Side-chain substitutions in a helical minibinder against a MuT/NUDIX protein

The surface of this MuT/NUDIX protein mixes charged side chains, nonpolar patches and exposed backbone. A binder had to cover the nonpolar parts while giving any polar group it buried a partner to replace the displaced water.

Target sequence: MLKIRKRRRSTAIIETPRGILVVAGRRGLYVLPGGGTNKGESITQAIVRELKEETGLIVTGARFLFEHAGHVQRAYSGIYFKDYHTVYLIKASGIARPLNEVKYINYYSPDSEIKLSRTTKEIIDRFYEFKRTII

Starting binder, an 86-residue miniprotein: QDTEEEAEEYREEAEELLQEVLKLVAEAAELGSAHASFFENMLKEFLKDAEDGSLTPREQYQTLKAIVDIMKDFLEEEAKKARRQQ

Here is the predicted structure of the unmutated complex.
Amino acid sequence: MLKIRKRRRSTAIIETPRGILVVAGRRGLYVLPGGGTNKGESITQAIVRELKEETGLIVTGARFLFEHAGHVQRAYSGIYFKDYHTVYLIKASGIARPLNEVKYINYYSPDSEIKLSRTTKEIIDRFYEFKRTII
Amino acid sequence: QDTEEEAEEYREEAEELLQEVLKLVAEAAELGSAHASFFENMLKEFLKDAEDGSLTPREQYQTLKAIVDIMKDFLEEEAKKARRQQ
Repeated sequence: MLKIRKRRRSTAIIETPRGILVVAGRRGLYVLPGGGTNKGESITQAIVRELKEETGLIVTGARFLFEHAGHVQRAYSGIYFKDYHTVYLIKASGIARPLNEVKYINYYSPDSEIKLSRTTKEIIDRFYEFKRTII
Repeated sequence: QDTEEEAEEYREEAEELLQEVLKLVAEAAELGSAHASFFENMLKEFLKDAEDGSLTPREQYQTLKAIVDIMKDFLEEEAKKARRQQ
């Protein structure tokens, strides 16, 4: 039986007047900020830590949106994995800047020419659908 | 979608977390924390969302859990800074 490692990820949607905050490493593929939990860390503690580490932003509010299953992927090591995202609508203070592994920051809107990962595109589309039904 | 039993369990857990949020808001105000207004705003926004029916019991639980964790992080960082200044 193929063994697939499940990875729990905390994932932030941060709306600004410029669009939804997205981040990229050296390859220039944009993803929503966030990441995995450290040992003994809750999923919410992970998003607070990851945002500070990646952008310097300080979380000041959160609302749970939905869970989103990513796609099965193969690591360079040959291990199969699937990310499971807990997605929050996040309010943050400060000026976002690229820190540590993040090399680029951008703001996504439907008219953007920003290259998003497949999963980030799916999450953002679900968020826009959520807003359309509420607003 | 949650069953009726699951929804009731989430309501009970959310109520416990809401009590913890209320305690944390009061604690920040008593300490004169610079973050007291953020705590009050997070509580206010949660109550608005819960009242207008936009959150299921499970979503209320998950949001309150996030709020508690954020509030505790702010208070712990404040305590660390106070000790370093002594």

Every structure and effect reported here was computed by structure prediction, and none was measured. Each mutant was built from, and compared with, the best design so far, termed the reference.

Relative to the starting binder, R58Y greatly strengthened the predicted association. The starting design had no reliable placement on the target, whereas Y58, in the binder's third helix, rested against target F64 and hydrogen-bonded to target E67. A phenol side chain can serve an aromatic neighbor and a carboxylate at once, which may have helped the complex settle. This mutant became the reference.

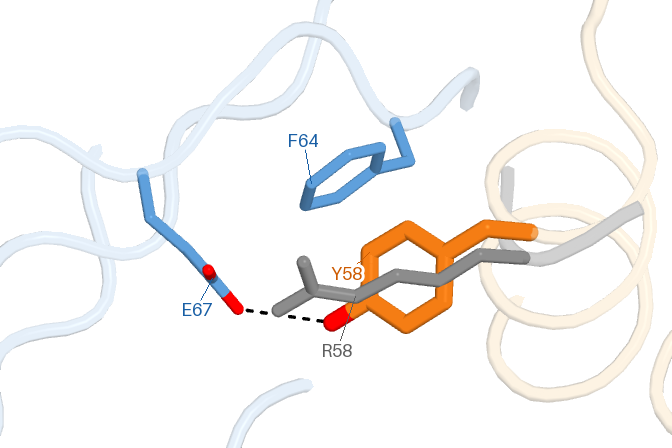
R58Y beside target F64 and E67, with the old side chain in gray, the new one in orange and target residues in blue. Throughout, dashed lines are the polar contacts of just the one model drawn; some don't hold up in repeat predictions, and the text doesn't count them.

T63A was a large predicted regression from the reference. In the third helix, binder T63 had lain against target R63 and hydrogen-bonded to the backbone of target F64. Alanine has no hydroxyl, and the mutant could not be placed with confidence, suggesting that this link to the target strand anchored the helix. Threonine was kept.

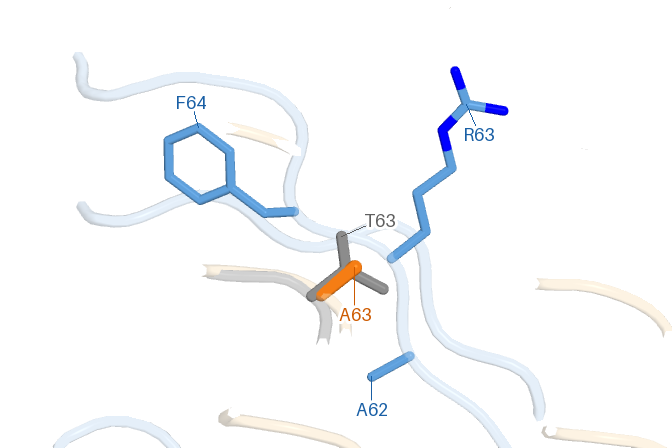
T63A, laid onto the earlier design's pose, with target A62, R63 and F64.

The S54F/D73E mutant was expected to bind much less strongly. Binder loop residue S54 had hydrogen-bonded to target R63, while D73, in the third helix, only grazed target Q45 and V48. No dependable complex remained. Replacing a small hydroxyl with a bulky ring was a plausible cause, but the mutations were not separated, and both were dropped.

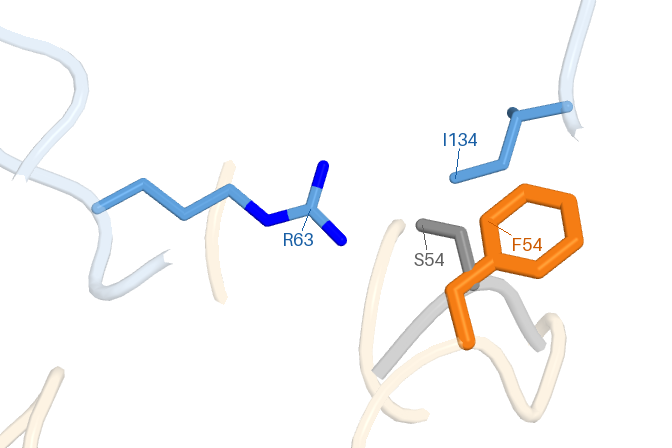
S54F with target R63 and I134.

With E45Y and D69A in place, the binder was predicted to hold the target far more loosely. E45, in its second helix, had formed a salt bridge with target K91; D69, in its third, had hydrogen-bonded to target S42 and touched T44. Both carboxylates were removed, and either loss could explain why the binding mode became uncertain. Neither mutation was retained.

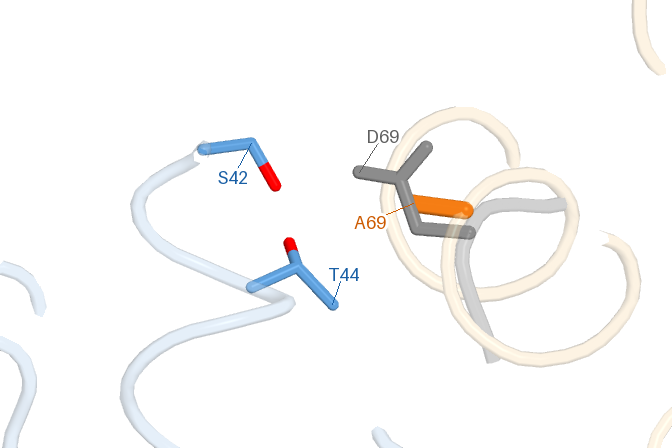
D69A with target S42 and T44.

L55Y with A66N sharply weakened the modelled association. Binder loop residue L55 had leaned on target R63, and A66, in the third helix, had fitted against target T44 and Y88. Both replacements were larger and more polar, so crowding may have contributed, although the mutant gave no trustworthy geometry to inspect. The reference stood.

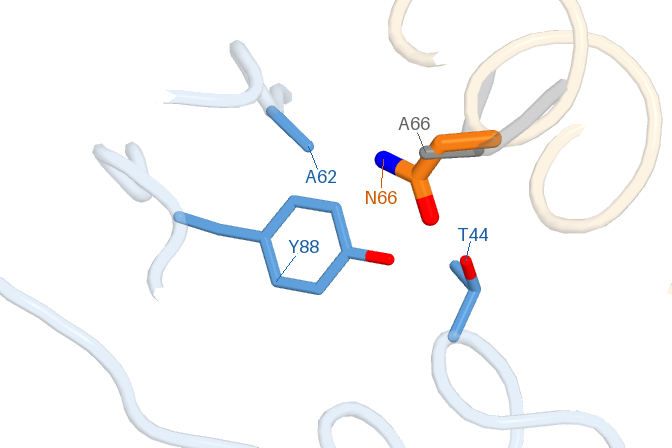
A66N, laid onto the earlier design's pose, with target T44, A62 and Y88.

F74Y was a predicted improvement on the reference. Late in the binder's third helix, F74 had contacted target I58; tyrosine instead hydrogen-bonded to the backbone of target V59. Satisfying an exposed backbone group with the added hydroxyl apparently outweighed the loss of packing, including that of binder I70 on V59. The mutation was carried forward.

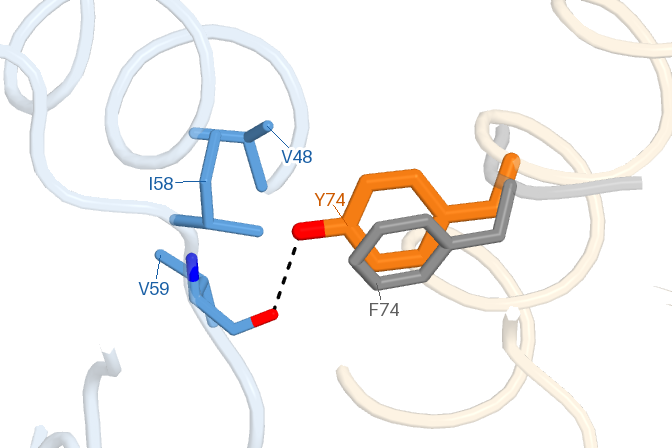
F74Y with target V48, I58 and V59.

The A14S mutant was expected to bind about as strongly as the reference. Neither residue at this position in the binder's first helix made lasting contact with the target, consistent with a site outside the interface. Alanine stayed.

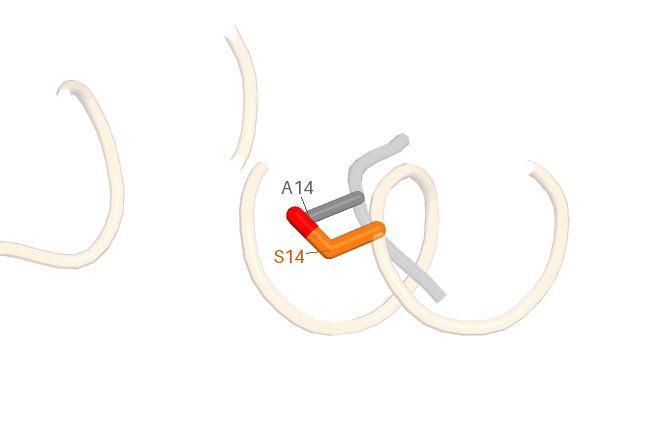
A14S, with no target residue close enough to be drawn.

Carrying Q62N and D69L, the binder was predicted to attach more loosely. Its third-helix residue 62 still met target F64, and L69 still touched target T44, but the hydrogen bond from D69 to target S42 was gone. That loss offered one explanation and the shorter reach of asparagine another. Both mutations were discarded.

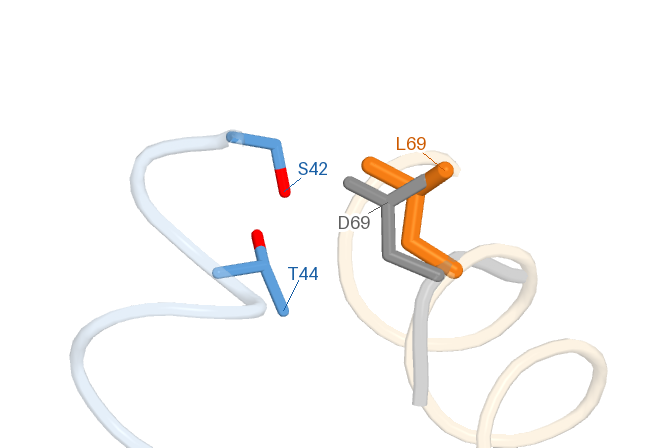
D69L with target S42 and T44.

Together, L55M and Q62M strengthened the computed association. The partners were unchanged, with binder residue 55 against target R63 and binder residue 62 against target F64. Flexible, nonpolar methionine may have conformed better to the arginine stem, the aromatic ring or both. The double mutant became the reference.

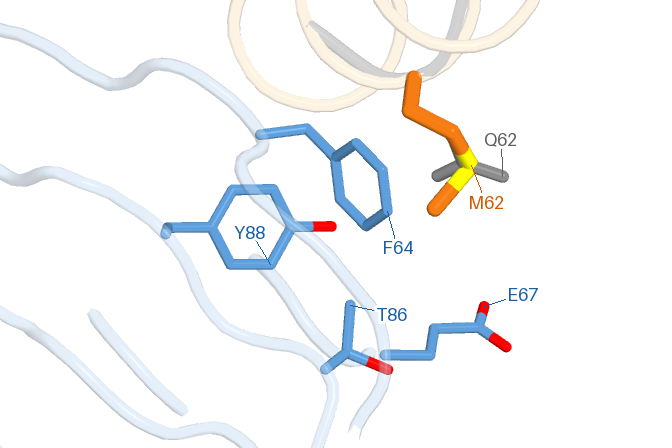
Q62M with target F64, E67, T86 and Y88.

The reversion Y58R brought essentially no predicted change. Binder R58 gave up tyrosine's packing on target F64 and replaced the hydrogen bond to target E67 with a salt bridge. Tyrosine's earlier advantage therefore depended on context, perhaps because the intervening mutations now held the binder in place without it. Y58 was nevertheless retained.

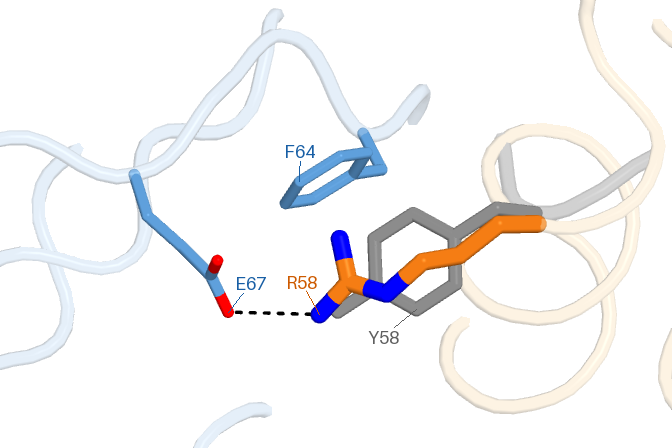
Y58R with target F64 and E67.

The M55D mutant probably bound less strongly, according to the prediction. In the binder loop, packing against target R63 gave way to a salt bridge with the same residue. An exposed ion pair must compete with water, and here it seemed worth less than nonpolar cover for the arginine. Methionine remained.

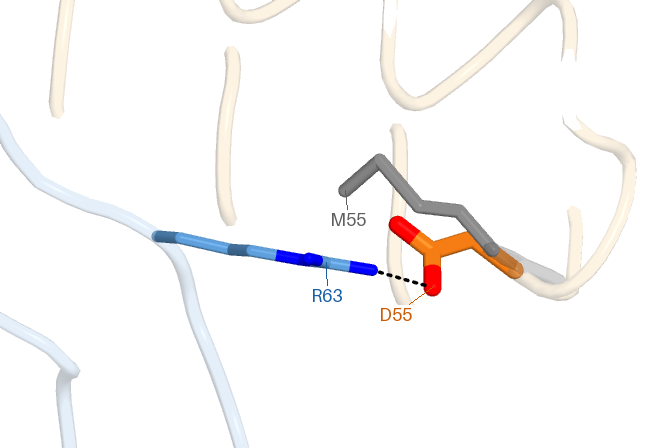
M55D with target R63.

With M62Y introduced, the modelled binder held the target much more loosely. Y62 still contacted target F64, but farther along the helix binder Y74 lost its hydrogen bond to the target V59 backbone, and binder I70 newly touched target G61. These distant changes suggested that the rigid ring had shifted the helix. The mutation was not kept.

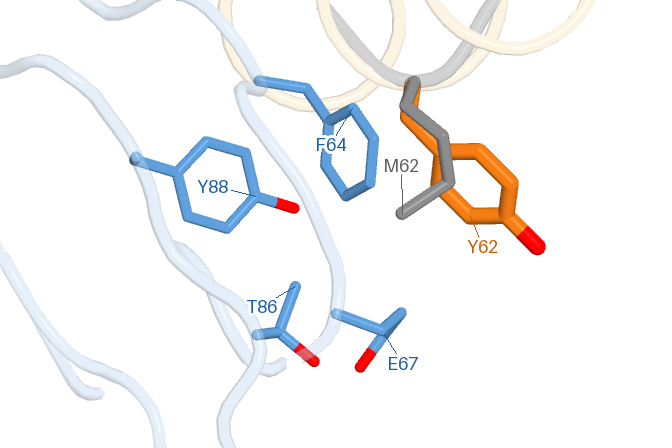
M62Y with target F64, E67, T86 and Y88.

E59V did not appreciably alter the predicted association. Both glutamate and valine at this third-helix position of the binder lay against target F64, so the contact apparently did not depend on charge. E59 stayed in the reference.

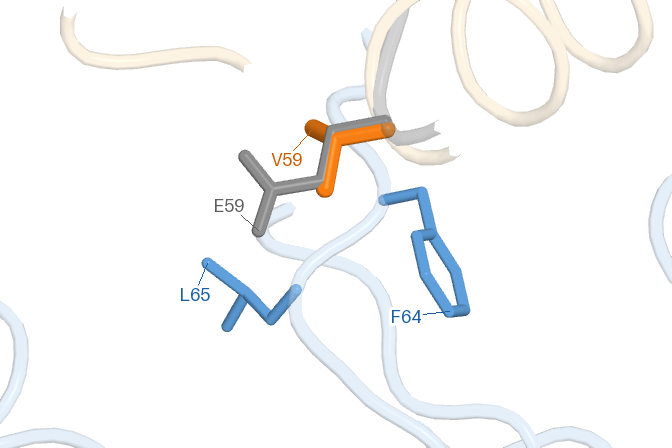
E59V with target F64 and L65.

F38I combined with E45D gave a predicted improvement. In the binder's second helix, I38 took over the contact with target T60, and D45 preserved the salt bridge to target K91 without glutamate's additional packing. The contacts did not explain the gain, which could not be assigned to either mutation. Both were adopted.

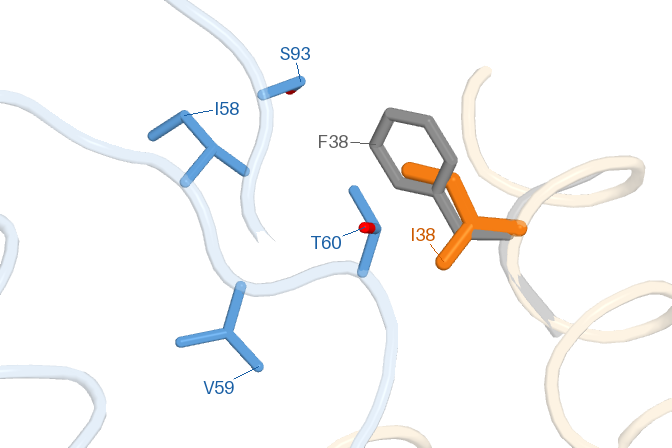
F38I with target I58, V59, T60 and S93.

The H35Y/A66G/D73L mutant was expected to bind more strongly. Binder position 35, in the second helix, had no persistent target contact before or after. G66 exchanged alanine's packing on target T44 and Y88 for a backbone hydrogen bond to T44. L73 lost aspartate's hydrogen bond to target Q45 but packed against both Q45 and V48.

Nearby, binder M62 gained a backbone hydrogen bond with target Y88, while binder D69 left T44, settled against S42 and made a backbone hydrogen bond with Q45. Removing a methyl group may have let the helix approach more closely, and leucine would suit the nonpolar V48, but no mutation was tested alone. All three were carried forward.

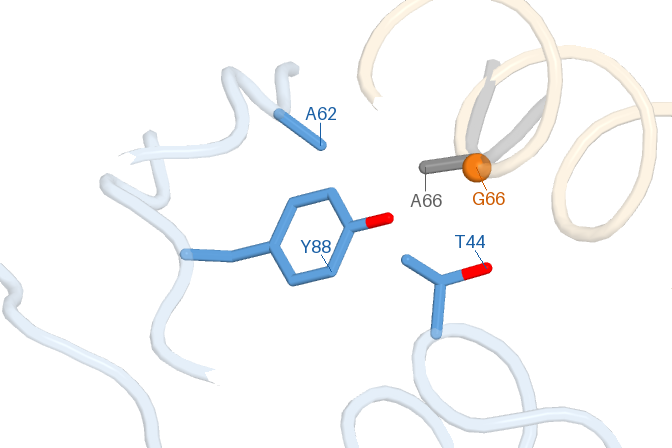
A66G with target T44, A62 and Y88.

Once D45S, M62L and Y74R were introduced, the binder was predicted to grip more loosely. Binder S45 scarcely reached target K91, ending the salt bridge. L62 kept methionine's contacts with target F64 and Y88, and R74 kept the hydrogen bond to the target V59 backbone but no longer covered V48, as tyrosine had by this stage.

Binder G66 and D69 also lost their backbone hydrogen bonds, and D69 its packing on target S42. A new hydrogen bond from D69 to target T44 and renewed packing of binder I70 on target V59 evidently did not compensate. The cause could not be isolated, and the reference was unchanged.

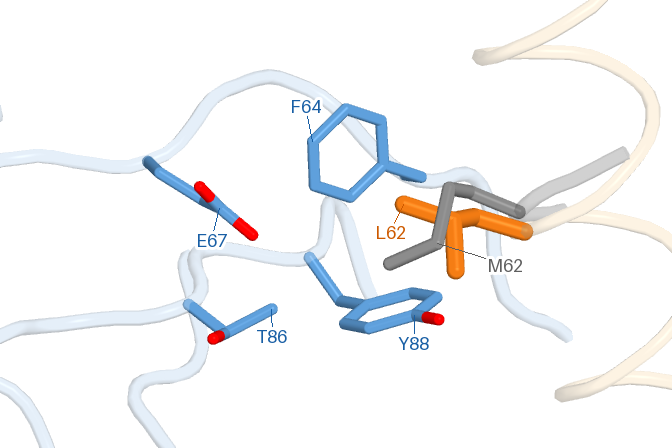
M62L with target F64, E67, T86 and Y88.

Relative to the reference, E59L with G66K greatly weakened the predicted association. Binder L59 still rested on target F64. K66 hydrogen-bonded to target T44 and pressed against T44 and Y88, but binder M62 lost its backbone hydrogen bond with Y88, and binder D69 moved off target S42 onto T44. Since valine had been tolerated at position 59, the long lysine wedging the surfaces apart was the likelier, though unproven, cause. Both mutations were dropped.

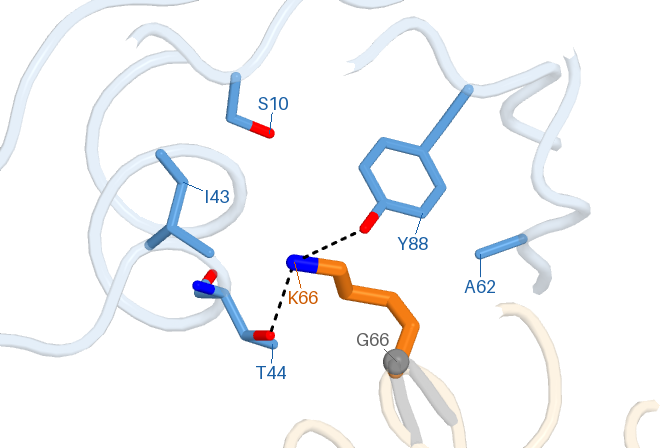
G66K with target S10, I43, T44, A62 and Y88.

The best design overall carried H35Y, F38I, E45D, L55M, R58Y, Q62M, A66G, D73L and F74Y. It had a confidently modelled interface and was predicted to bind far better than the starting binder.

Final binder: QDTEEEAEEYREEAEELLQEVLKLVAEAAELGSAYASIFENMLKDFLKDAEDGSMTPYEQYMTLKGIVDIMKLYLEEEAKKARRQQ

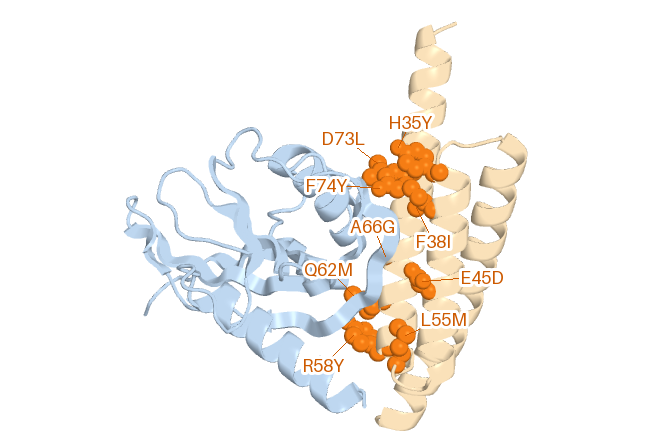
The whole final complex, with the target in pale blue, the binder in pale orange and side chains that differ from the start as orange spheres.

The predictions favored an interface carried mainly by the binder's third helix. Target F64 was best surrounded by binder Y58, E59 and M62, with methionine the preferred residue at 62, valine tolerated at 59 and arginine tolerated at 58 in a later design. Hydroxyls at binder T63 and Y74 met the target backbone at F64 and V59. The best designs had glycine or alanine at binder 66 facing target T44, aspartate at 69 for target S42, and nonpolar I70 and L73 over target V48.

On the flank, the favored arrangement enclosed target R63 with binder D49, S54 and a nonpolar residue at 55, paired target K91 with an acid at binder 45, and covered target T60 with binder I38 and M42. The predictions argued against removing the hydroxyl at 63, placing tyrosine at 62 or substituting aspartate at 55. Less certainly, because these mutations came in combination, they also disfavored bulk at 54 or 66 and loss of the acids at 45 and 69.